Tuning a minibinder against a RelE/ParE family toxin

The target is a type II toxin-antitoxin system RelE/ParE family toxin from Lactobacillales, or possibly one domain of it: MTSNEEKNLTFLYPPAFDKEWKKCGLTQSDKEEMESLLSHFNQQENHIGRPYLGDTIQKTGGAIKLRFSPESSKKGKSGSYRIIYFIALENTYAFLDVYPKSAKESLTDRDKKEIKQFITDFKKITKKGAN

The starting design is a 93-residue minibinder: DDEIKKVLPKIFKVLKDDRVFKKFIEIYKEGIEEGLSDKEIVRRVLEYVKRSGLSEEIVELFEAILNNKQFRKLFFPILRFFLFRYERFEEEE

Here is the predicted structure of the unmutated complex.
Amino acid sequence: MTSNEEKNLTFLYPPAFDKEWKKCGLTQSDKEEMESLLSHFNQQENHIGRPYLGDTIQKTGGAIKLRFSPESSKKGKSGSYRIIYFIALENTYAFLDVYPKSAKESLTDRDKKEIKQFITDFKKITKKGAN
Amino acid sequence: DDEIKKVLPKIFKVLKDDRVFKKFIEIYKEGIEEGLSDKEIVRRVLEYVKRSGLSEEIVELFEAILNNKQFRKLFFPILRFFLFRYERFEEEE
Repeated sequence: MTSNEEKNLTFLYPPAFDKEWKKCGLTQSDKEEMESLLSHFNQQENHIGRPYLGDTIQKTGGAIKLRFSPESSKKGKSGSYRIIYFIALENTYAFLDVYPKSAKESLTDRDKKEIKQFITDFKKITKKGAN
Repeated sequence: DDEIKKVLPKIFKVLKDDRVFKKFIEIYKEGIEEGLSDKEIVRRVLEYVKRSGLSEEIVELFEAILNNKQFRKLFFPILRFFLFRYERFEEEE
């Protein structure tokens, strides 16, 4: 009998993220789809070449950009939306921003600076808590 | 470290309520203007939480934050970042 090991991820949503999600026309079903994508990747045996889903964003202290194309929005284009998140603790994902691909190419320098400050402050607390 | 893992989701959850979030920001900004310490600001937040009929779980959360400097150091960067994102969202409307 094969043991079934399942890692449960915790997803943290700031209020502004939920407002941006709704403004993008994304639904709760789409959010559950995103959560399943991240959970499935995290549980896969062959993710060794990629420690997380998405690409690290320079000058943010560890924010990750995920390309997201929910089933509800497929119109023949891949990566219809961008989701910005970071891994706050083991198995804890905190979301920072969501926008359609058409709305902007990348985060502004102002956004990156504020994200970097936040992630840096957060990591100082969690690293010291390890002692 | 297990304590932070338990507290972090509770902070995000309480701040999702727009009325609560806006009141916390009001208290924070007033406290900064008055030169209050982080602990004094949390004390005012806790007073609001108690008077507003919020759940006992939320009261216990802010009592813990009041009495633990590490939790205060966690709470305020989150509050400030949420304020930044909230203001950015309003600017884009």

The site combines hydrophobic target side chains, including L12, P14, L96, F118 and F122, with charged ones such as D97, R110 and D111. The binder's first helix lies against target L12 to P14 and L89, while its fifth supplies most of the other contacts. Every structure and outcome here is computed, and none comes from a binding experiment. Each step mutates the reference, meaning the best design so far, and is compared with it.

Step 1, R85N, is expected to hurt badly. The arginine, in the binder's fifth helix, forms salt bridges with target D97 and D111 and a hydrogen bond to the backbone of L96. Asparagine only grazes A16 and L96, probably lacking the reach and charge this acidic patch calls for. Binder R88 picks up D97, but that does not rescue the design.

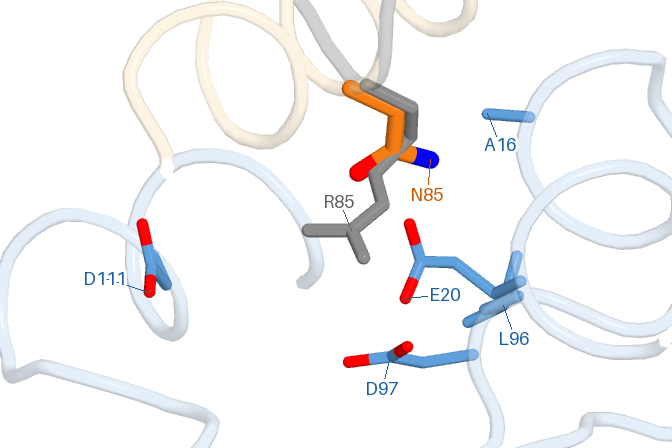
R85N near target A16, E20, L96, D97 and D111, with the old side chain in gray, the new one in orange and target residues in blue. The close-ups each come from a single predicted structure, whose polar contacts are dashed; the text follows the consensus of the predictions, so the two can differ.

In step 2, L8N/F82I is predicted to be strongly deleterious. Binder L8 normally nestles among target L12, L89 and F122, and binder F82 rests against P14 and P15. The variant cannot be placed reliably on the target. A polar asparagine in hydrophobic surroundings is a plausible culprit, though the mutations are not separated.

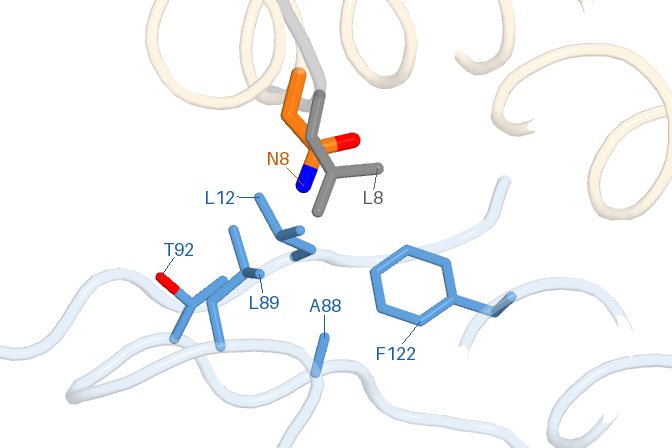
L8N, with the variant laid onto the earlier design's pose, near target L12, A88, L89, T92 and F122.

Step 3 makes I78V, which is expected to hurt a great deal. The binder's isoleucine presses against target F118, while valine, one carbon smaller, hardly reaches it. This patch seems to need a close fit.

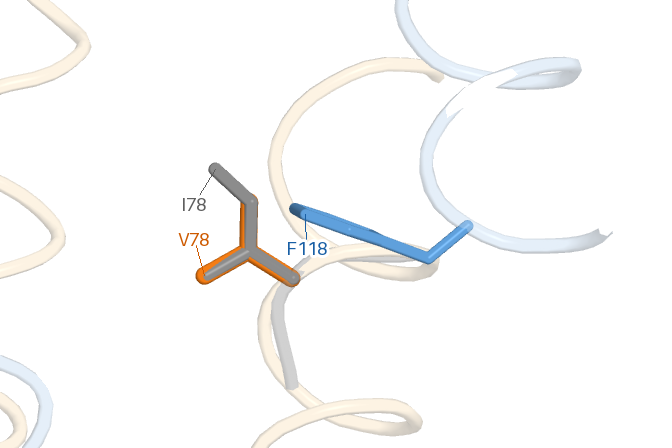
I78V beside target F118.

For step 4, F12N/F84Y, the prediction is strongly deleterious. Binder F12 covers target L12, Y13 and P14; asparagine keeps L12 and hydrogen-bonds to the Y13 backbone, but gives up P14. Binder Y84 gains a hydrogen bond to target D111 and loses R110. Nearby first-helix contacts also fall away, so the new hydrogen bonds apparently cannot repay the lost packing.

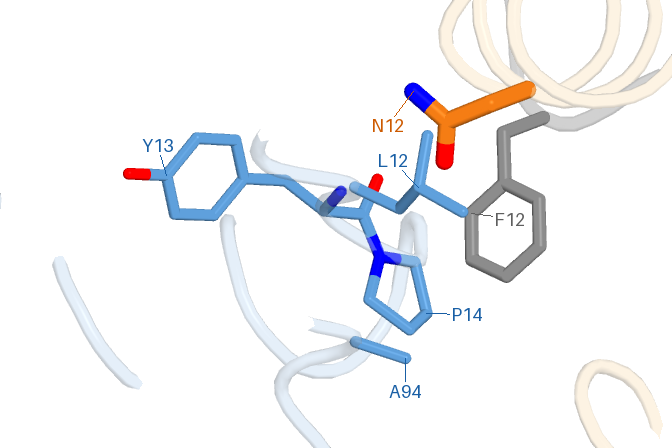
F12N with target L12, Y13, P14 and A94.

Step 5, R88H, is expected to hurt severely. Binder R88 sits near the like charge of target R110 but forms a salt bridge with D111. Histidine, shorter and mostly uncharged, scarcely meets either. The bridge seems to be worth more than the repulsion costs.

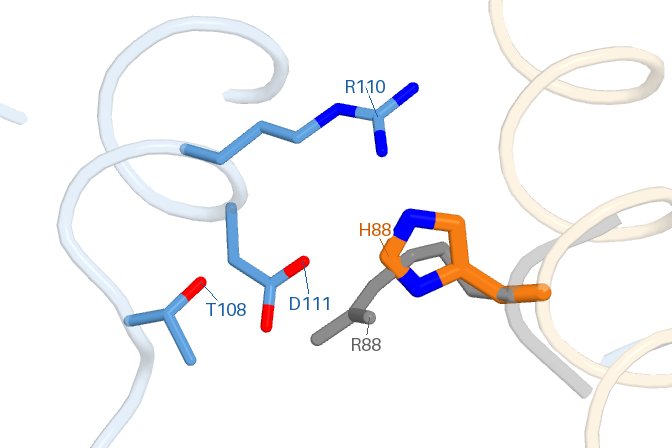
R88H near target T108, R110 and D111.

In step 6, L15M/F82V is predicted to be neutral. Binder position 15 only brushes target P15 with either side chain. Valine at 82 holds on to P15 while letting go of P14, which suggests a ring is not essential there. The reference stays.

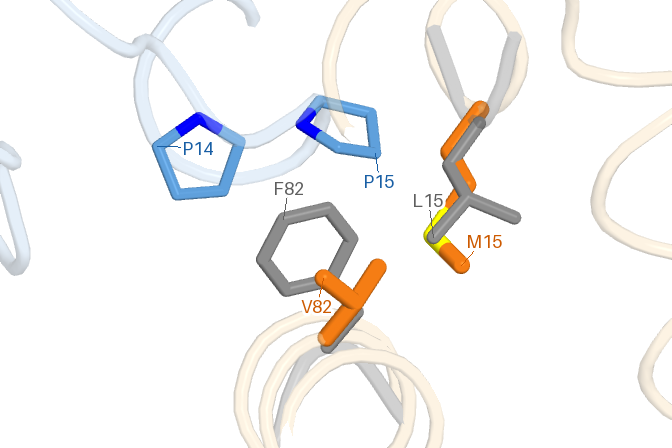
F82V and L15M beside target P14 and P15.

Step 7 brings F84W/F89A, also predicted to be neutral. Tryptophan keeps the contacts with target D111 and E114 but not R110. Alanine abandons K19, E20 and K23, which binder F89 leans against. Meanwhile binder R85 loses its bridge to D111, and R88 gains one to D97. Either F89 contributes little or these changes offset one another. Neither mutation is kept.

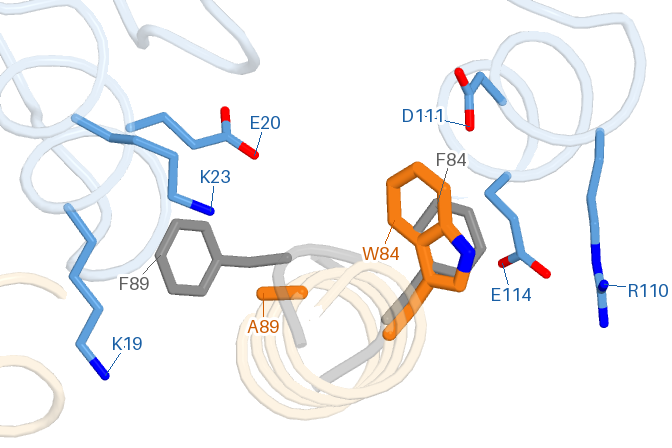
F84W and F89A with target K19, E20, K23, R110, D111 and E114.

Step 8, K5F, is expected to hurt. Both side chains touch target L89 from the binder's first helix, but with phenylalanine present, binder L8 loses its own contact with L89. The ring may crowd its neighbor without adding useful packing.

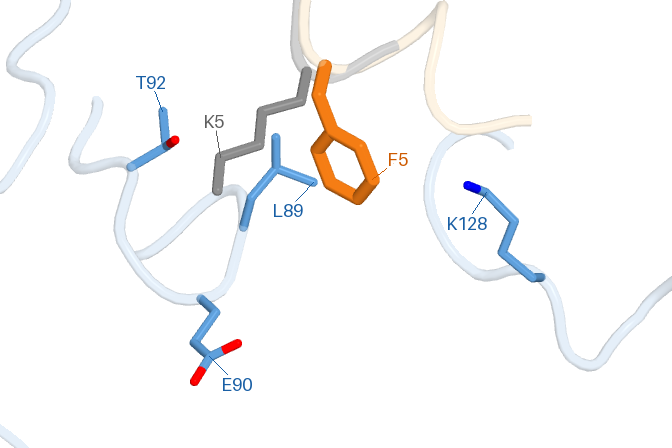
K5F near target L89, E90, T92 and K128.

F81A/F89I, in step 9, is predicted to be deleterious. Binder F81 fills the space between target L96, E114, I115 and F118. The variant adopts a different pose, with A81 against L12, F118 and F122, and I89 against P15 and A16. Since position 89 tolerates alanine in step 7, losing the ring at 81 is the likelier cause.

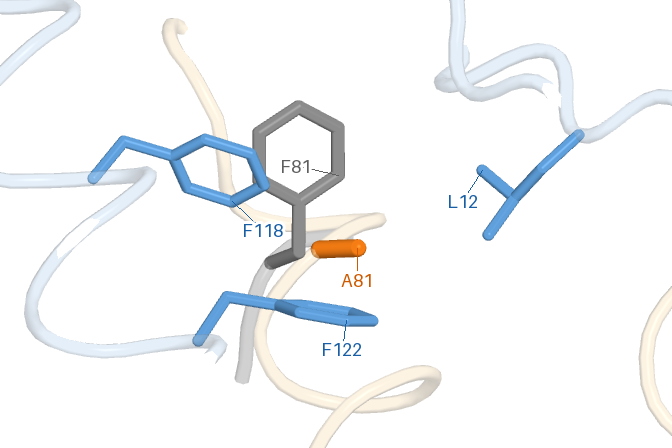
F81A, with the old binder laid onto the new pose, near target L12, F118 and F122.

Step 10 tries I78Y, and it is expected to hurt heavily. Isoleucine's contact with target F118 gives way to a complex with no dependable arrangement. Tyrosine may simply be too bulky. Together with the valine result, this points to a narrow size window at binder position 78.

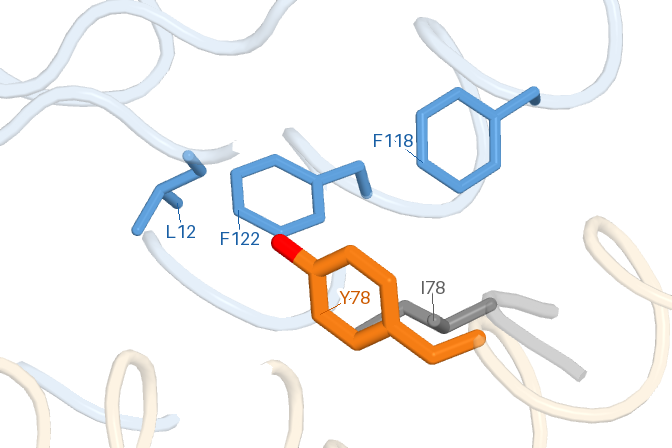
I78Y with target L12, F118 and F122.

Step 11, F81Y, is predicted to be beneficial. The ring retains its contacts with target L96, E114, I115 and F118, and the added hydroxyl allows a hydrogen bond to the L96 backbone. Binder P77 also reaches F118. Gaining a polar bond without sacrificing packing plausibly explains the result, and this design becomes the reference.

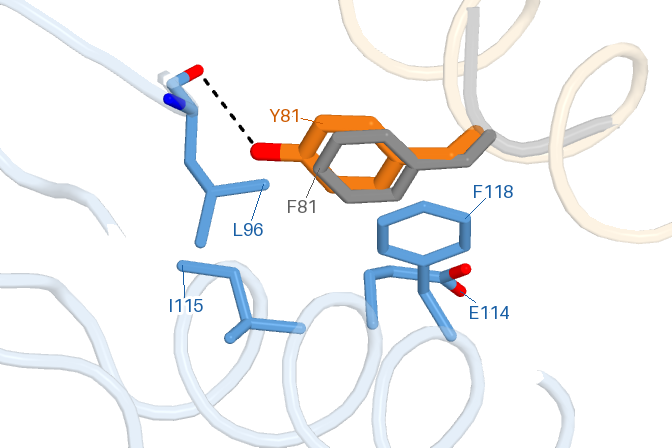
F81Y among target L96, E114, I115 and F118.

In step 12, F84D/R85N is expected to hurt greatly. In the reference, binder F84 lies against target R110, D111 and E114, and R85 bridges to E20, D97 and D111. The variant finds no convincing position. R85N is already damaging alone, and an aspartate beside the target's acids may add repulsion.

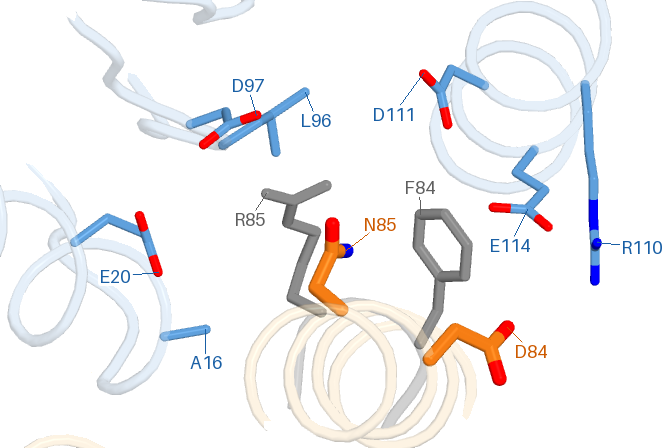
R85N and F84D near target A16, E20, L96, D97, R110, D111 and E114.

Step 13, L15G, is expected to help. Glycine, like leucine, makes almost no contact with target P15. Elsewhere, binder F21 now meets P15 and L74 meets I125, while binder K16 and Y81 lose packing against Y13 and E114, respectively. Removing the side chain may let the helices settle differently, though the contacts offer no firm explanation. G15 joins Y81 in the reference.

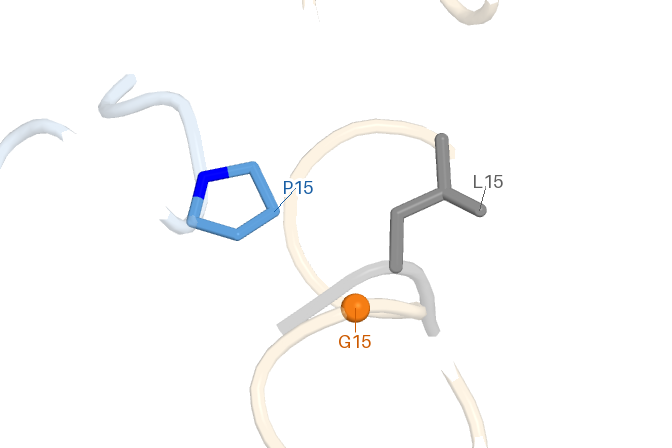
L15G beside target P15.

For step 14, F12Y/P77L, the prediction is beneficial. Binder Y12 covers target L12, Y13 and P14 just as phenylalanine does. Leucine at 77 keeps proline's contacts with F118 and D121 and extends to F122 and I125, and leucine generally suits a helix better too. That makes P77L the more obvious contributor, but it is not tested alone. Both mutations enter the reference.

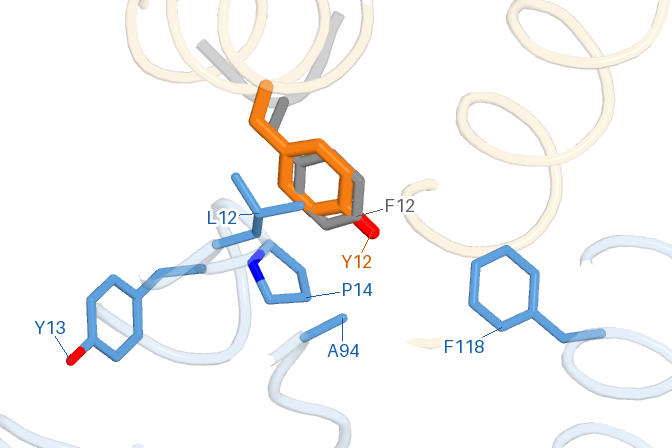
F12Y with target L12, Y13, P14, A94 and F118.

Step 15, the reversion Y81F, is predicted to be neutral. The hydrogen bond to target L96 disappears, as does binder I78's contact with F118, but the ring still sits against L96, I115 and F118. The hydroxyl's earlier advantage therefore seems to depend on the surrounding design. The reference keeps Y81.

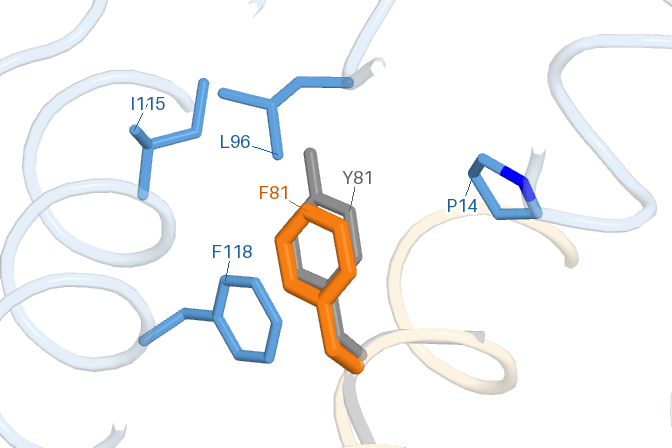
Y81F near target P14, L96, I115 and F118.

In step 16, F82H/R85V is expected to hurt sharply. Histidine keeps target P14 but loses P15. Valine trades the salt bridges to D97 and D111 for contacts with P14, A16, F17 and L96. The binder shifts, its R80 pairs with target D121, and its first helix loses some packing. The damage fits the other replacements of R85, although H82 may share the blame.

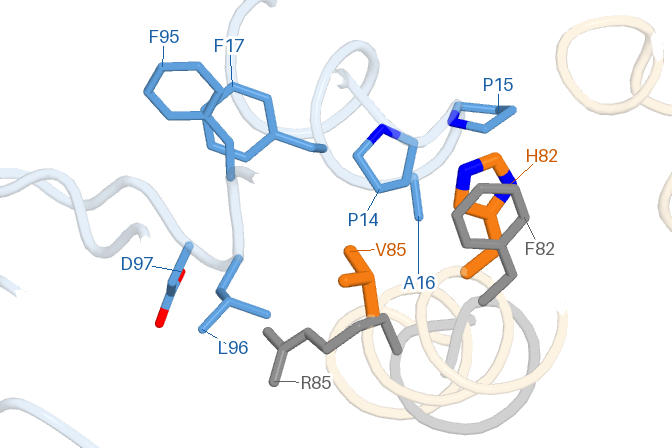
R85V and F82H with target P14, P15, A16, F17, F95, L96 and D97.

The best design overall comes from step 14 and carries F12Y/L15G/P77L/F81Y. It is predicted to be far better than the start, with a confidently modelled interface: DDEIKKVLPKIYKVGKDDRVFKKFIEIYKEGIEEGLSDKEIVRRVLEYVKRSGLSEEIVELFEAILNNKQFRKLFFLILRYFLFRYERFEEEE

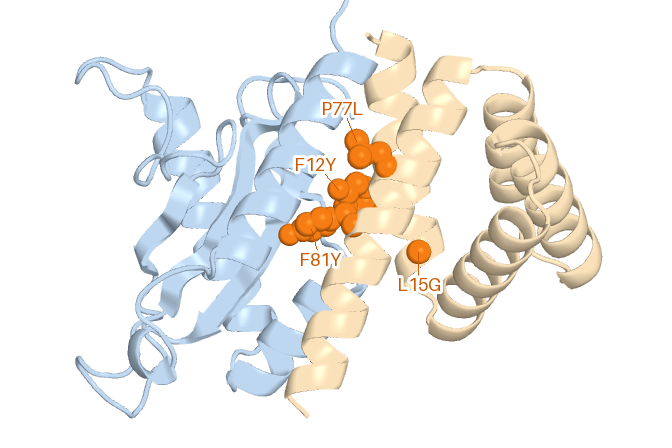
The whole final complex, with the target in pale blue, the binder in pale orange and side chains that differ from the start as orange spheres.

Against this target, the predictions favor close hydrophobic packing alongside long, positively charged side chains. On the binder's fifth helix, that means isoleucine at 78 against target F118, an aromatic ring at 81 against L96, I115 and F118, and probably leucine at 77 reaching F122 and I125. Arginines at 85 and 88 serve the acidic patch of target D97 and D111.

On the binder's first helix, the predictions favor leucine at 8 and an aromatic at 12 around target L12, though the evidence comes from paired mutations, and glycine over leucine at 15. Binder positions 82, 84 and 89 look more forgiving, accepting valine, tryptophan and alanine, respectively, in the combinations tried. The changes to avoid are replacing either arginine with a short side chain, shrinking or enlarging I78, putting phenylalanine at 5, and trading hydrophobic coverage for small polar groups.